Engineer: The surface to cover is a patch of loops, strands and a little helix on a Rieske 2Fe-2S domain-containing protein from the Bacteroidota/Chlorobiota group.

The target sequence is: MSSIPVCSEQDVRSGRGTRVRVNGEDLVLFRVDEHICAVANNCPHQHFAKLHDGLYENGIVTCPMHGWSFDVRTGAPVNAGGRLRTFPAEVRNGTVYVDPGTASSDDGR

The 69-residue minibinder starts as: GLSKKEKRKLGLKYFKKYEKHYKKLYGEYFDEVKEMLKSIEYSDKELESHLKFVERYVEKKKKKGELND

Predicted starting complex, target first:
Amino acid sequence: MSSIPVCSEQDVRSGRGTRVRVNGEDLVLFRVDEHICAVANNCPHQHFAKLHDGLYENGIVTCPMHGWSFDVRTGAPVNAGGRLRTFPAEVRNGTVYVDPGTASSDDGR
Amino acid sequence: GLSKKEKRKLGLKYFKKYEKHYKKLYGEYFDEVKEMLKSIEYSDKELESHLKFVERYVEKKKKKGELND
Repeated sequence: MSSIPVCSEQDVRSGRGTRVRVNGEDLVLFRVDEHICAVANNCPHQHFAKLHDGLYENGIVTCPMHGWSFDVRTGAPVNAGGRLRTFPAEVRNGTVYVDPGTASSDDGR
Repeated sequence: GLSKKEKRKLGLKYFKKYEKHYKKLYGEYFDEVKEMLKSIEYSDKELESHLKFVERYVEKKKKKGELND
């Protein structure tokens, strides 16, 4: 499954999430150093579509509903539980590409 | 930890104090959050995290306003 263009790299703000739709999927882009990570907008706790409004700091997004936090690079929980779905993303020539058909690479899950 | 009555009072105090921020932050979930605070549907840890989140959000907005003076 190939990556598709989603937006300009300039549309992805530092220090907060950028909500995008990719083939009907509701995703959030986060800038981490020189890279961009893509995750599902639905918080895995109770599935509120609210991570785009989460506080973001140093690779960790915190959902505004119950304060559950996740590493956007891996989807791993930080302070409670659940696992945030992640999607491969990269920047090429100033454009963000995301692979919507390849969520989290956790085999056997 | 806080009693149920204390948690409700604290949560609703934040809600009233920061109602405009709650409306902007939570949007379509505004009424759900209000009911969650009233009914004490949060665990102690979840309430603490929620209130810290609101404080950080409000602080971040104040910093942005100060930088734009």

Analyst: All the structures and binding effects here are computed, not measured. The starting design has no reliable placement on the target. It is the first reference, meaning the best design so far, on which each new one is built.

Engineer: How does H50W, in binder helix 4, compare with the reference?

Analyst: It probably outperforms it, and becomes the new reference. The binder now settles into a defined position, with W50 against target H66. The larger indole plausibly offers that histidine a broader surface to rest on.

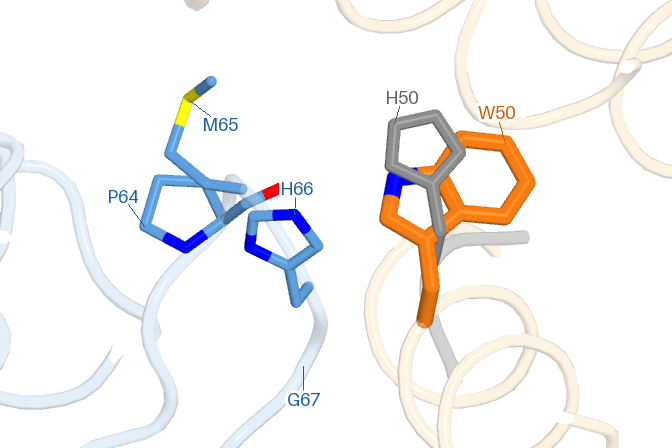
Binder edit H50W near target P64, M65, H66 and G67, with the old side chain gray, the new one orange and target residues blue. These views use one predicted model apiece and draw its polar contacts as dashes; some don't hold up in repeat predictions, and the text doesn't count them.

Engineer: Which binds more tightly, the reference or a design with F53Y and K60E, both in helix 4?

Analyst: The reference is predicted to, and the variant cannot be placed reliably. F53 lies against target L55, T62 and P64, while K60 hydrogen-bonds to the target's G15 backbone. A hydroxyl may suit that largely nonpolar patch poorly, and glutamate cannot donate lysine's bond. Either could be responsible.

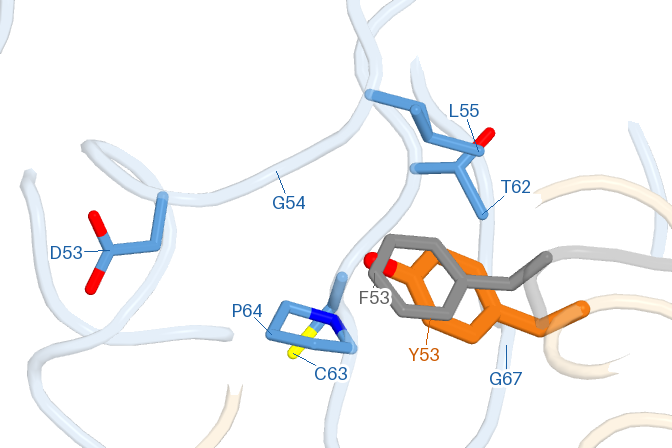
F53Y beside target L55, T62, P64 and their neighbours.

Engineer: Is complex formation favoured by E19P and H21F in helix 2?

Analyst: It is predicted to be about unaffected, so the reference stays. Neither position keeps a contact with the target before or after, which may explain why even a helix-straining proline is tolerated.

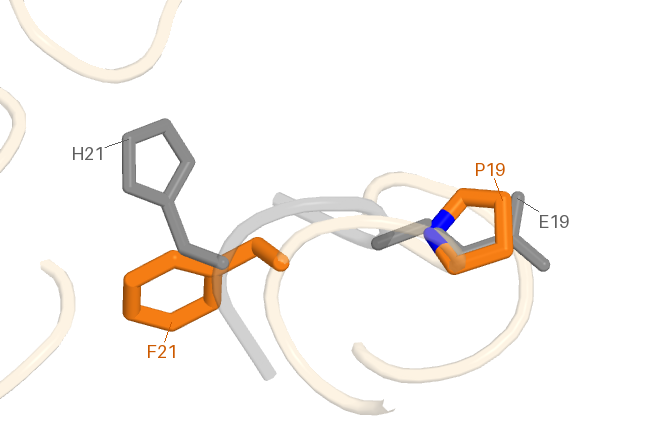
E19P and H21F, with no target residue near enough to draw.

Engineer: Do Y29E, Y42T and W50L improve complementarity?

Analyst: No, predicted binding worsens sharply, and the docking becomes uncertain. Y29, in helix 3, rests on target F48, K50 and M65, while the loop residue Y42 joins W50 against target H66. Losing three aromatic rings probably strips away much of the packing, though their shares cannot be separated.

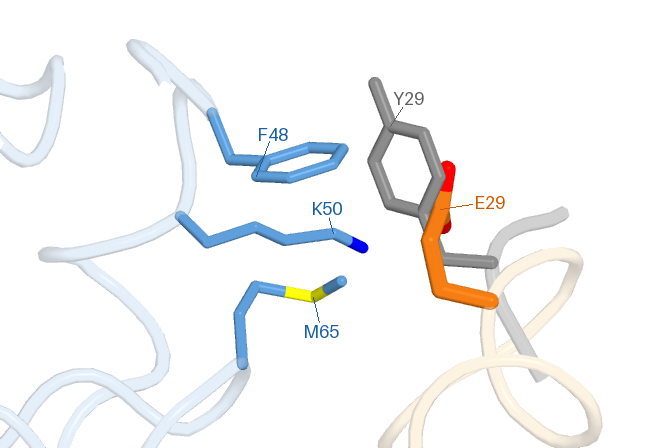
Y29E beside target F48, K50 and M65.

Engineer: How does a design with Y42N, E46D and R56L fare?

Analyst: It probably matches the reference and is not kept. N42 gives up the contact with target H66, and L56, in helix 4, loses arginine's salt bridge to target E57 and only grazes L55. However, D46 keeps glutamate's hydrogen bond to target H45, adds one to W68 and packs against H66, while W50 gains a backbone bond with H66. Gains may offset losses.

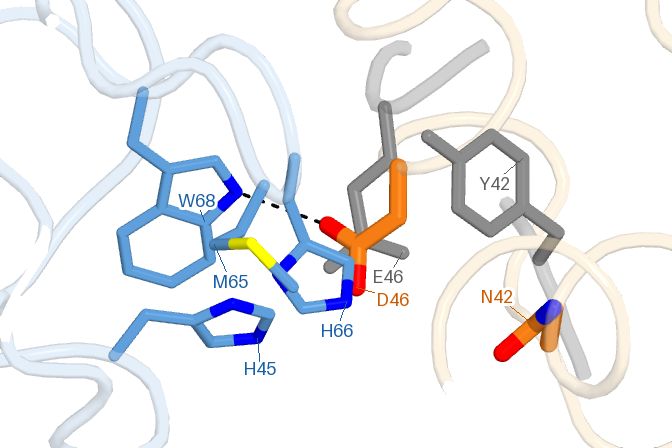
E46D and Y42N near target H45, M65, H66 and W68.

Engineer: Which binds more tightly, the reference or S39N with I40Y, where helix 3 runs into a loop?

Analyst: The variant is expected to, and both edits carry forward. Neither position holds a contact with the target before or after. Binder E46 gains packing against target H66 as M36 loses it, but the contacts do not really explain the improvement.

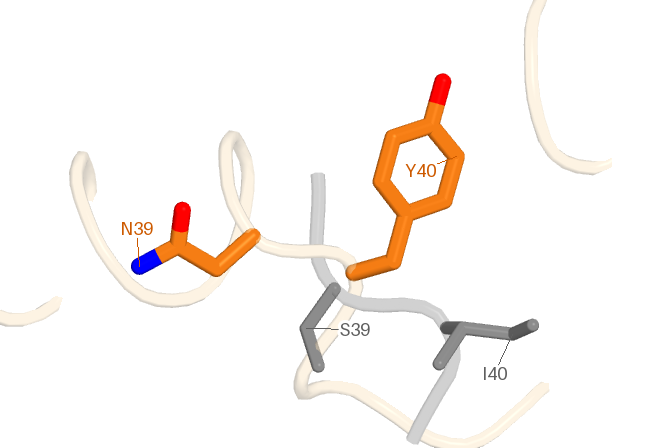
S39N and I40Y, with no target residue within drawing range.

Engineer: Do K20E and Y26M, in helix 2, favour the complex?

Analyst: They strongly disfavour it in the prediction, leaving no dependable placement. K20 has no lasting target contact, but Y26 hydrogen-bonds to the target's P64 backbone and lies against P64 and M65. Methionine has neither the hydroxyl nor the flat ring, making Y26M the likelier cause.

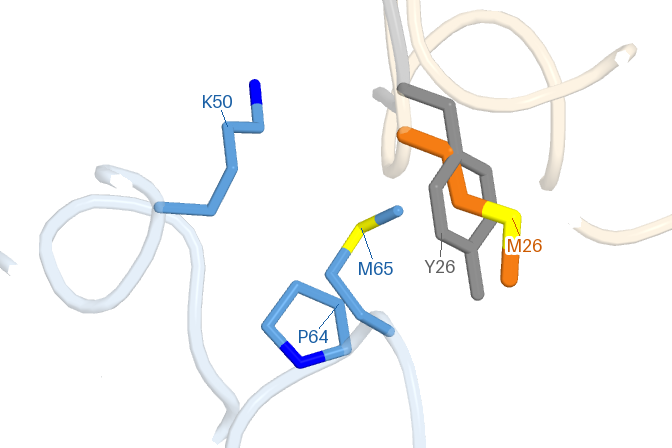
Y26M beside target K50, P64 and M65.

Engineer: Do S49D, W50F and Y57F improve the fit of helix 4?

Analyst: No, modelled binding is far worse, with no settled position. S49 hydrogen-bonds to the target's H66 backbone and touches G67, W50 both packs and bonds with H66, and Y57 just brushes target L55. Aspartate may sit badly so near the backbone, and phenylalanine may cover H66 less well, but neither edit is isolated.

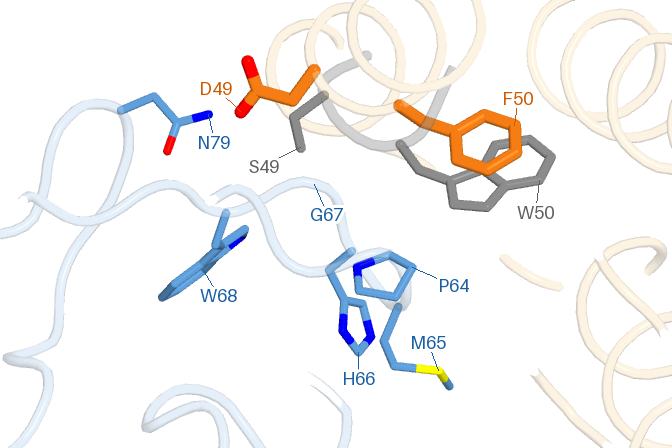
W50F and S49D, with the variant laid onto the earlier pose, near target H66, G67 and their neighbours.

Engineer: How does S49T alone compare?

Analyst: It probably outperforms the reference and replaces it. Threonine keeps both the bond to the target's H66 backbone and the packing against G67. Its extra methyl may fill the space more snugly, although no new contact confirms that.

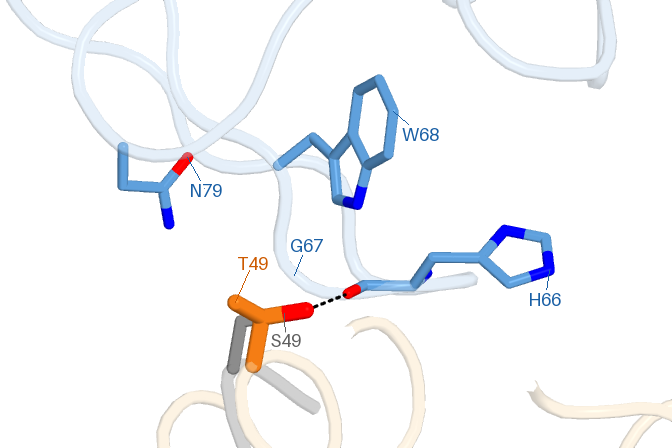
S49T near target H66, G67, W68 and N79.

Engineer: Between the reference and a design with Y26F, E46N and K60E, which binds more tightly?

Analyst: The reference, by a wide predicted margin, and the variant's placement is unreliable. F26 lacks the hydroxyl for bonding to the target's P64 backbone. E46N removes the charge from a residue touching target H45 and H66. K60E reverses the charge of one that now packs on target L55 and bonds to the Y56 backbone. Any of these could contribute.

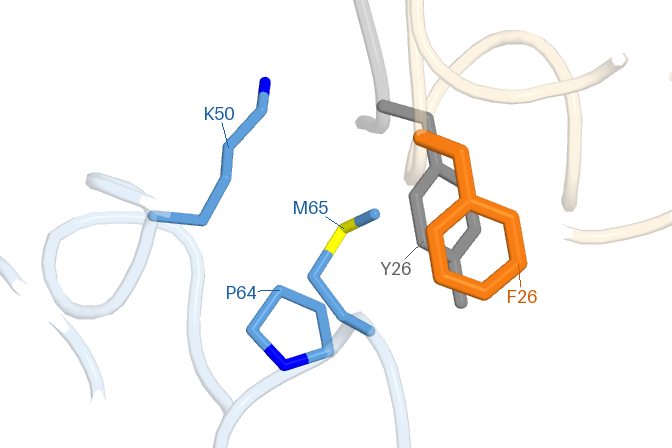
Y26F beside target K50, P64 and M65.

Engineer: Is complex formation favoured by Y22F in helix 2 and M36R in helix 3?

Analyst: It is predicted to be favoured, so this becomes the reference. Position 22 stays off the interface, and position 36 trades a glancing contact with target M65 for equally light ones with Q46 and H66. Binder L25 gains packing on target P64, while Y26, E32 and F53 each lose a contact. These shifts offer no clear explanation.

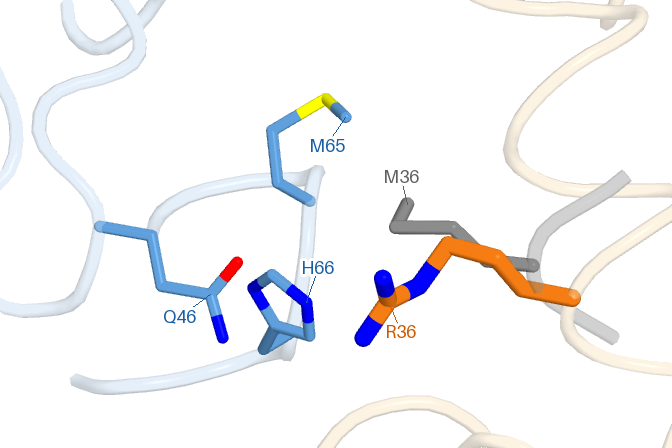
M36R near target Q46, M65 and H66.

Engineer: Does Y26E improve complementarity?

Analyst: No, computed binding worsens greatly and the binder loses its defined position. This edit isolates Y26. Glutamate has no ring to lay against target P64 and M65, and cannot donate a hydrogen bond to the P64 backbone. The failed designs with methionine and phenylalanine are consistent with needing both features.

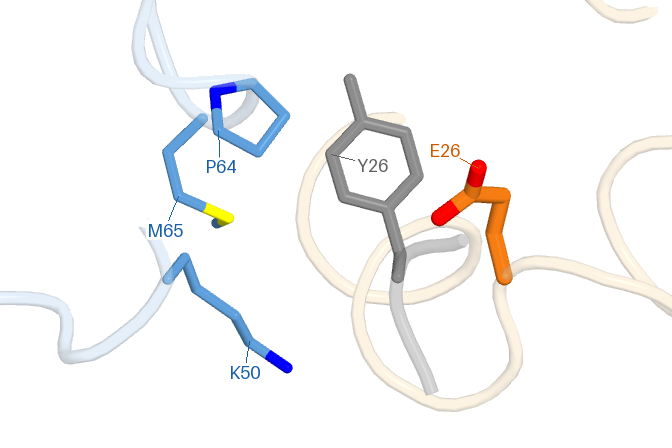
Y26E beside target K50, P64 and M65.

Engineer: How do V33E, Y57E and K60R compare with the reference?

Analyst: That design probably underperforms it by a long way. V33, in helix 3, only skims target M65, whereas E33 packs against F48 and M65 and bonds to H66. Binder E57 still touches target L55, and R60 retains only a faint contact there. Meanwhile Y26 leaves target P64 and bonds to the M65 backbone instead. New contacts apparently fail to make up for displacing Y26 and putting charges beside nonpolar residues.

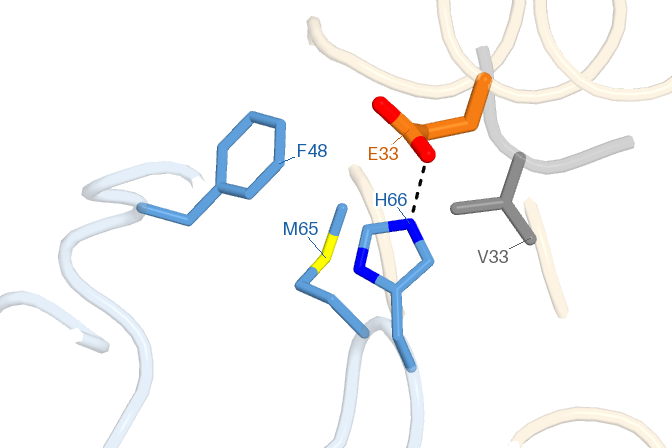
V33E near target F48, M65 and H66.

Engineer: Which binds more tightly, the reference or F53H with R56K?

Analyst: The reference is predicted to bind much more tightly. H53 leaves target L55 and T62, bonding to the P64 backbone and lying against P64, H66 and G67. K56 loses arginine's packing on L55 and its salt bridge to target E57. An earlier design tolerated losing that bridge, so I suspect the polar ring at 53, without being able to isolate it.

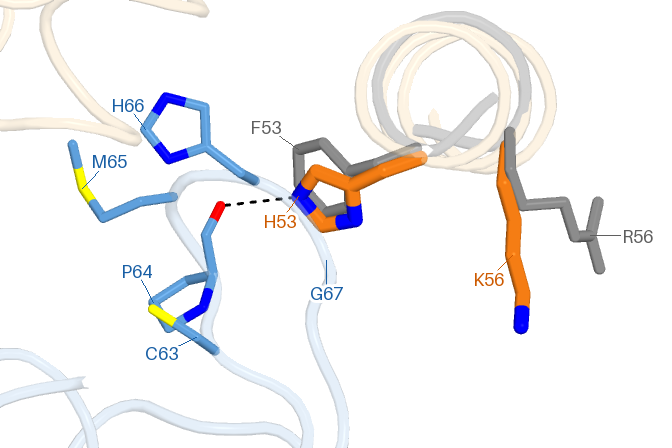
F53H and R56K, with the old binder laid onto the new pose, near target C63 through G67.

Engineer: Do V33I and E35K in helix 3, with L67I in the tail, favour the complex?

Analyst: They do in the prediction, and all three are kept. I33 skims target M65 as valine does, and the other two make no lasting contact. Elsewhere, L25 gains target D53, F53 regains C63 and K60 bonds to the G15 backbone, while binder Y42 and K45 lose contacts. A subtle reseating may account for the gain.

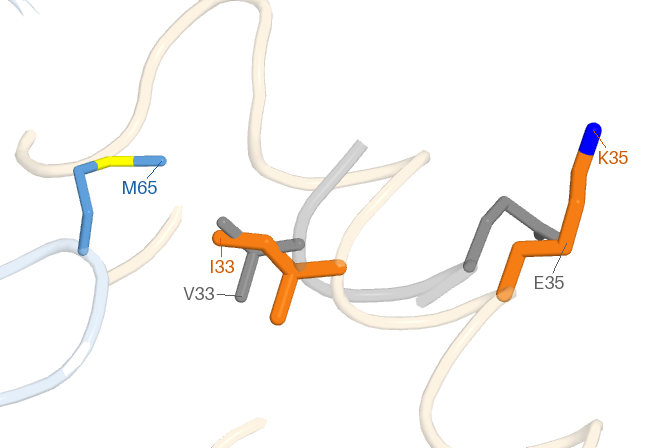
V33I and E35K, with target M65 drawn.

Engineer: Do W50F and F53Y improve complementarity?

Analyst: No, predicted binding falls steeply and no reliable placement remains. The ring against target H66 shrinks, and a hydroxyl is added where F53 meets L55, T62, C63 and P64. Both edits appear in earlier losing designs, though never alone. Being aromatic is apparently not enough for this pair.

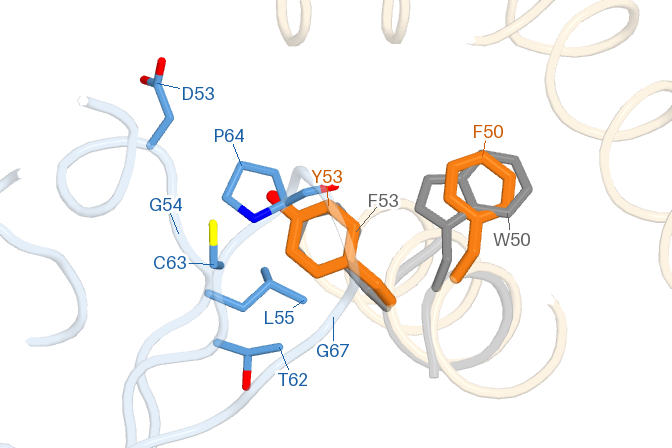
F53Y and W50F, with the variant laid onto the earlier pose, near target L55, T62, C63, P64 and their neighbours.

Engineer: Which design is best overall?

Analyst: The one combining H50W, S39N, I40Y, S49T, Y22F, M36R, V33I, E35K and L67I. It is predicted to bind far better than the start, with a confidently modelled interface.

Its sequence is: GLSKKEKRKLGLKYFKKYEKHFKKLYGEYFDEIKKRLKNYEYSDKELETWLKFVERYVEKKKKKGEIND

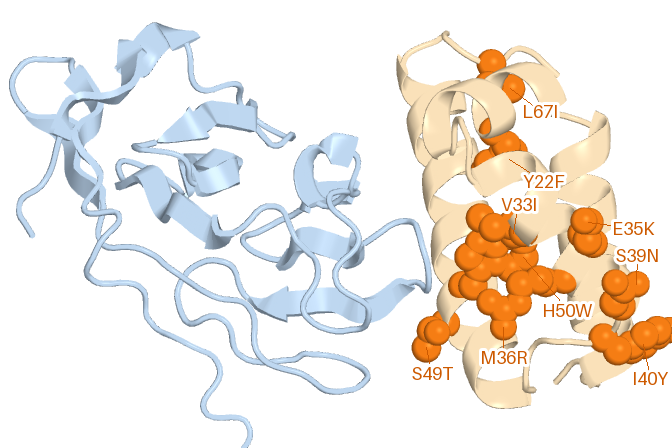
The whole final complex, with the target pale blue, the binder pale orange and side chains that differ from the start as orange spheres.

Engineer: What does this target want from a binder?

Analyst: The predictions favour aromatic packing and backbone hydrogen bonds around the target's P64 to G67 stretch. Single edits support tryptophan at binder position 50 against H66, threonine at 49 bonding to the H66 backbone, and tyrosine at 26 with its ring and hydroxyl at P64. Combined edits suggest keeping phenylalanine at 53 against target L55, T62, C63 and P64, and tyrosine at 29 against F48, K50 and M65.

Around that core, binder L25 meets target K50, D53 and P64, while R56, Y57 and K60 cover L55. R56 also pairs with target E57, though it seems replaceable, and K60 bonds to the G15 backbone.

The predictions argue against glutamate at 26 and, less certainly, acidic residues at 29, 33, 49, 57 or 60, smaller side chains at 50, and more polar rings at 53.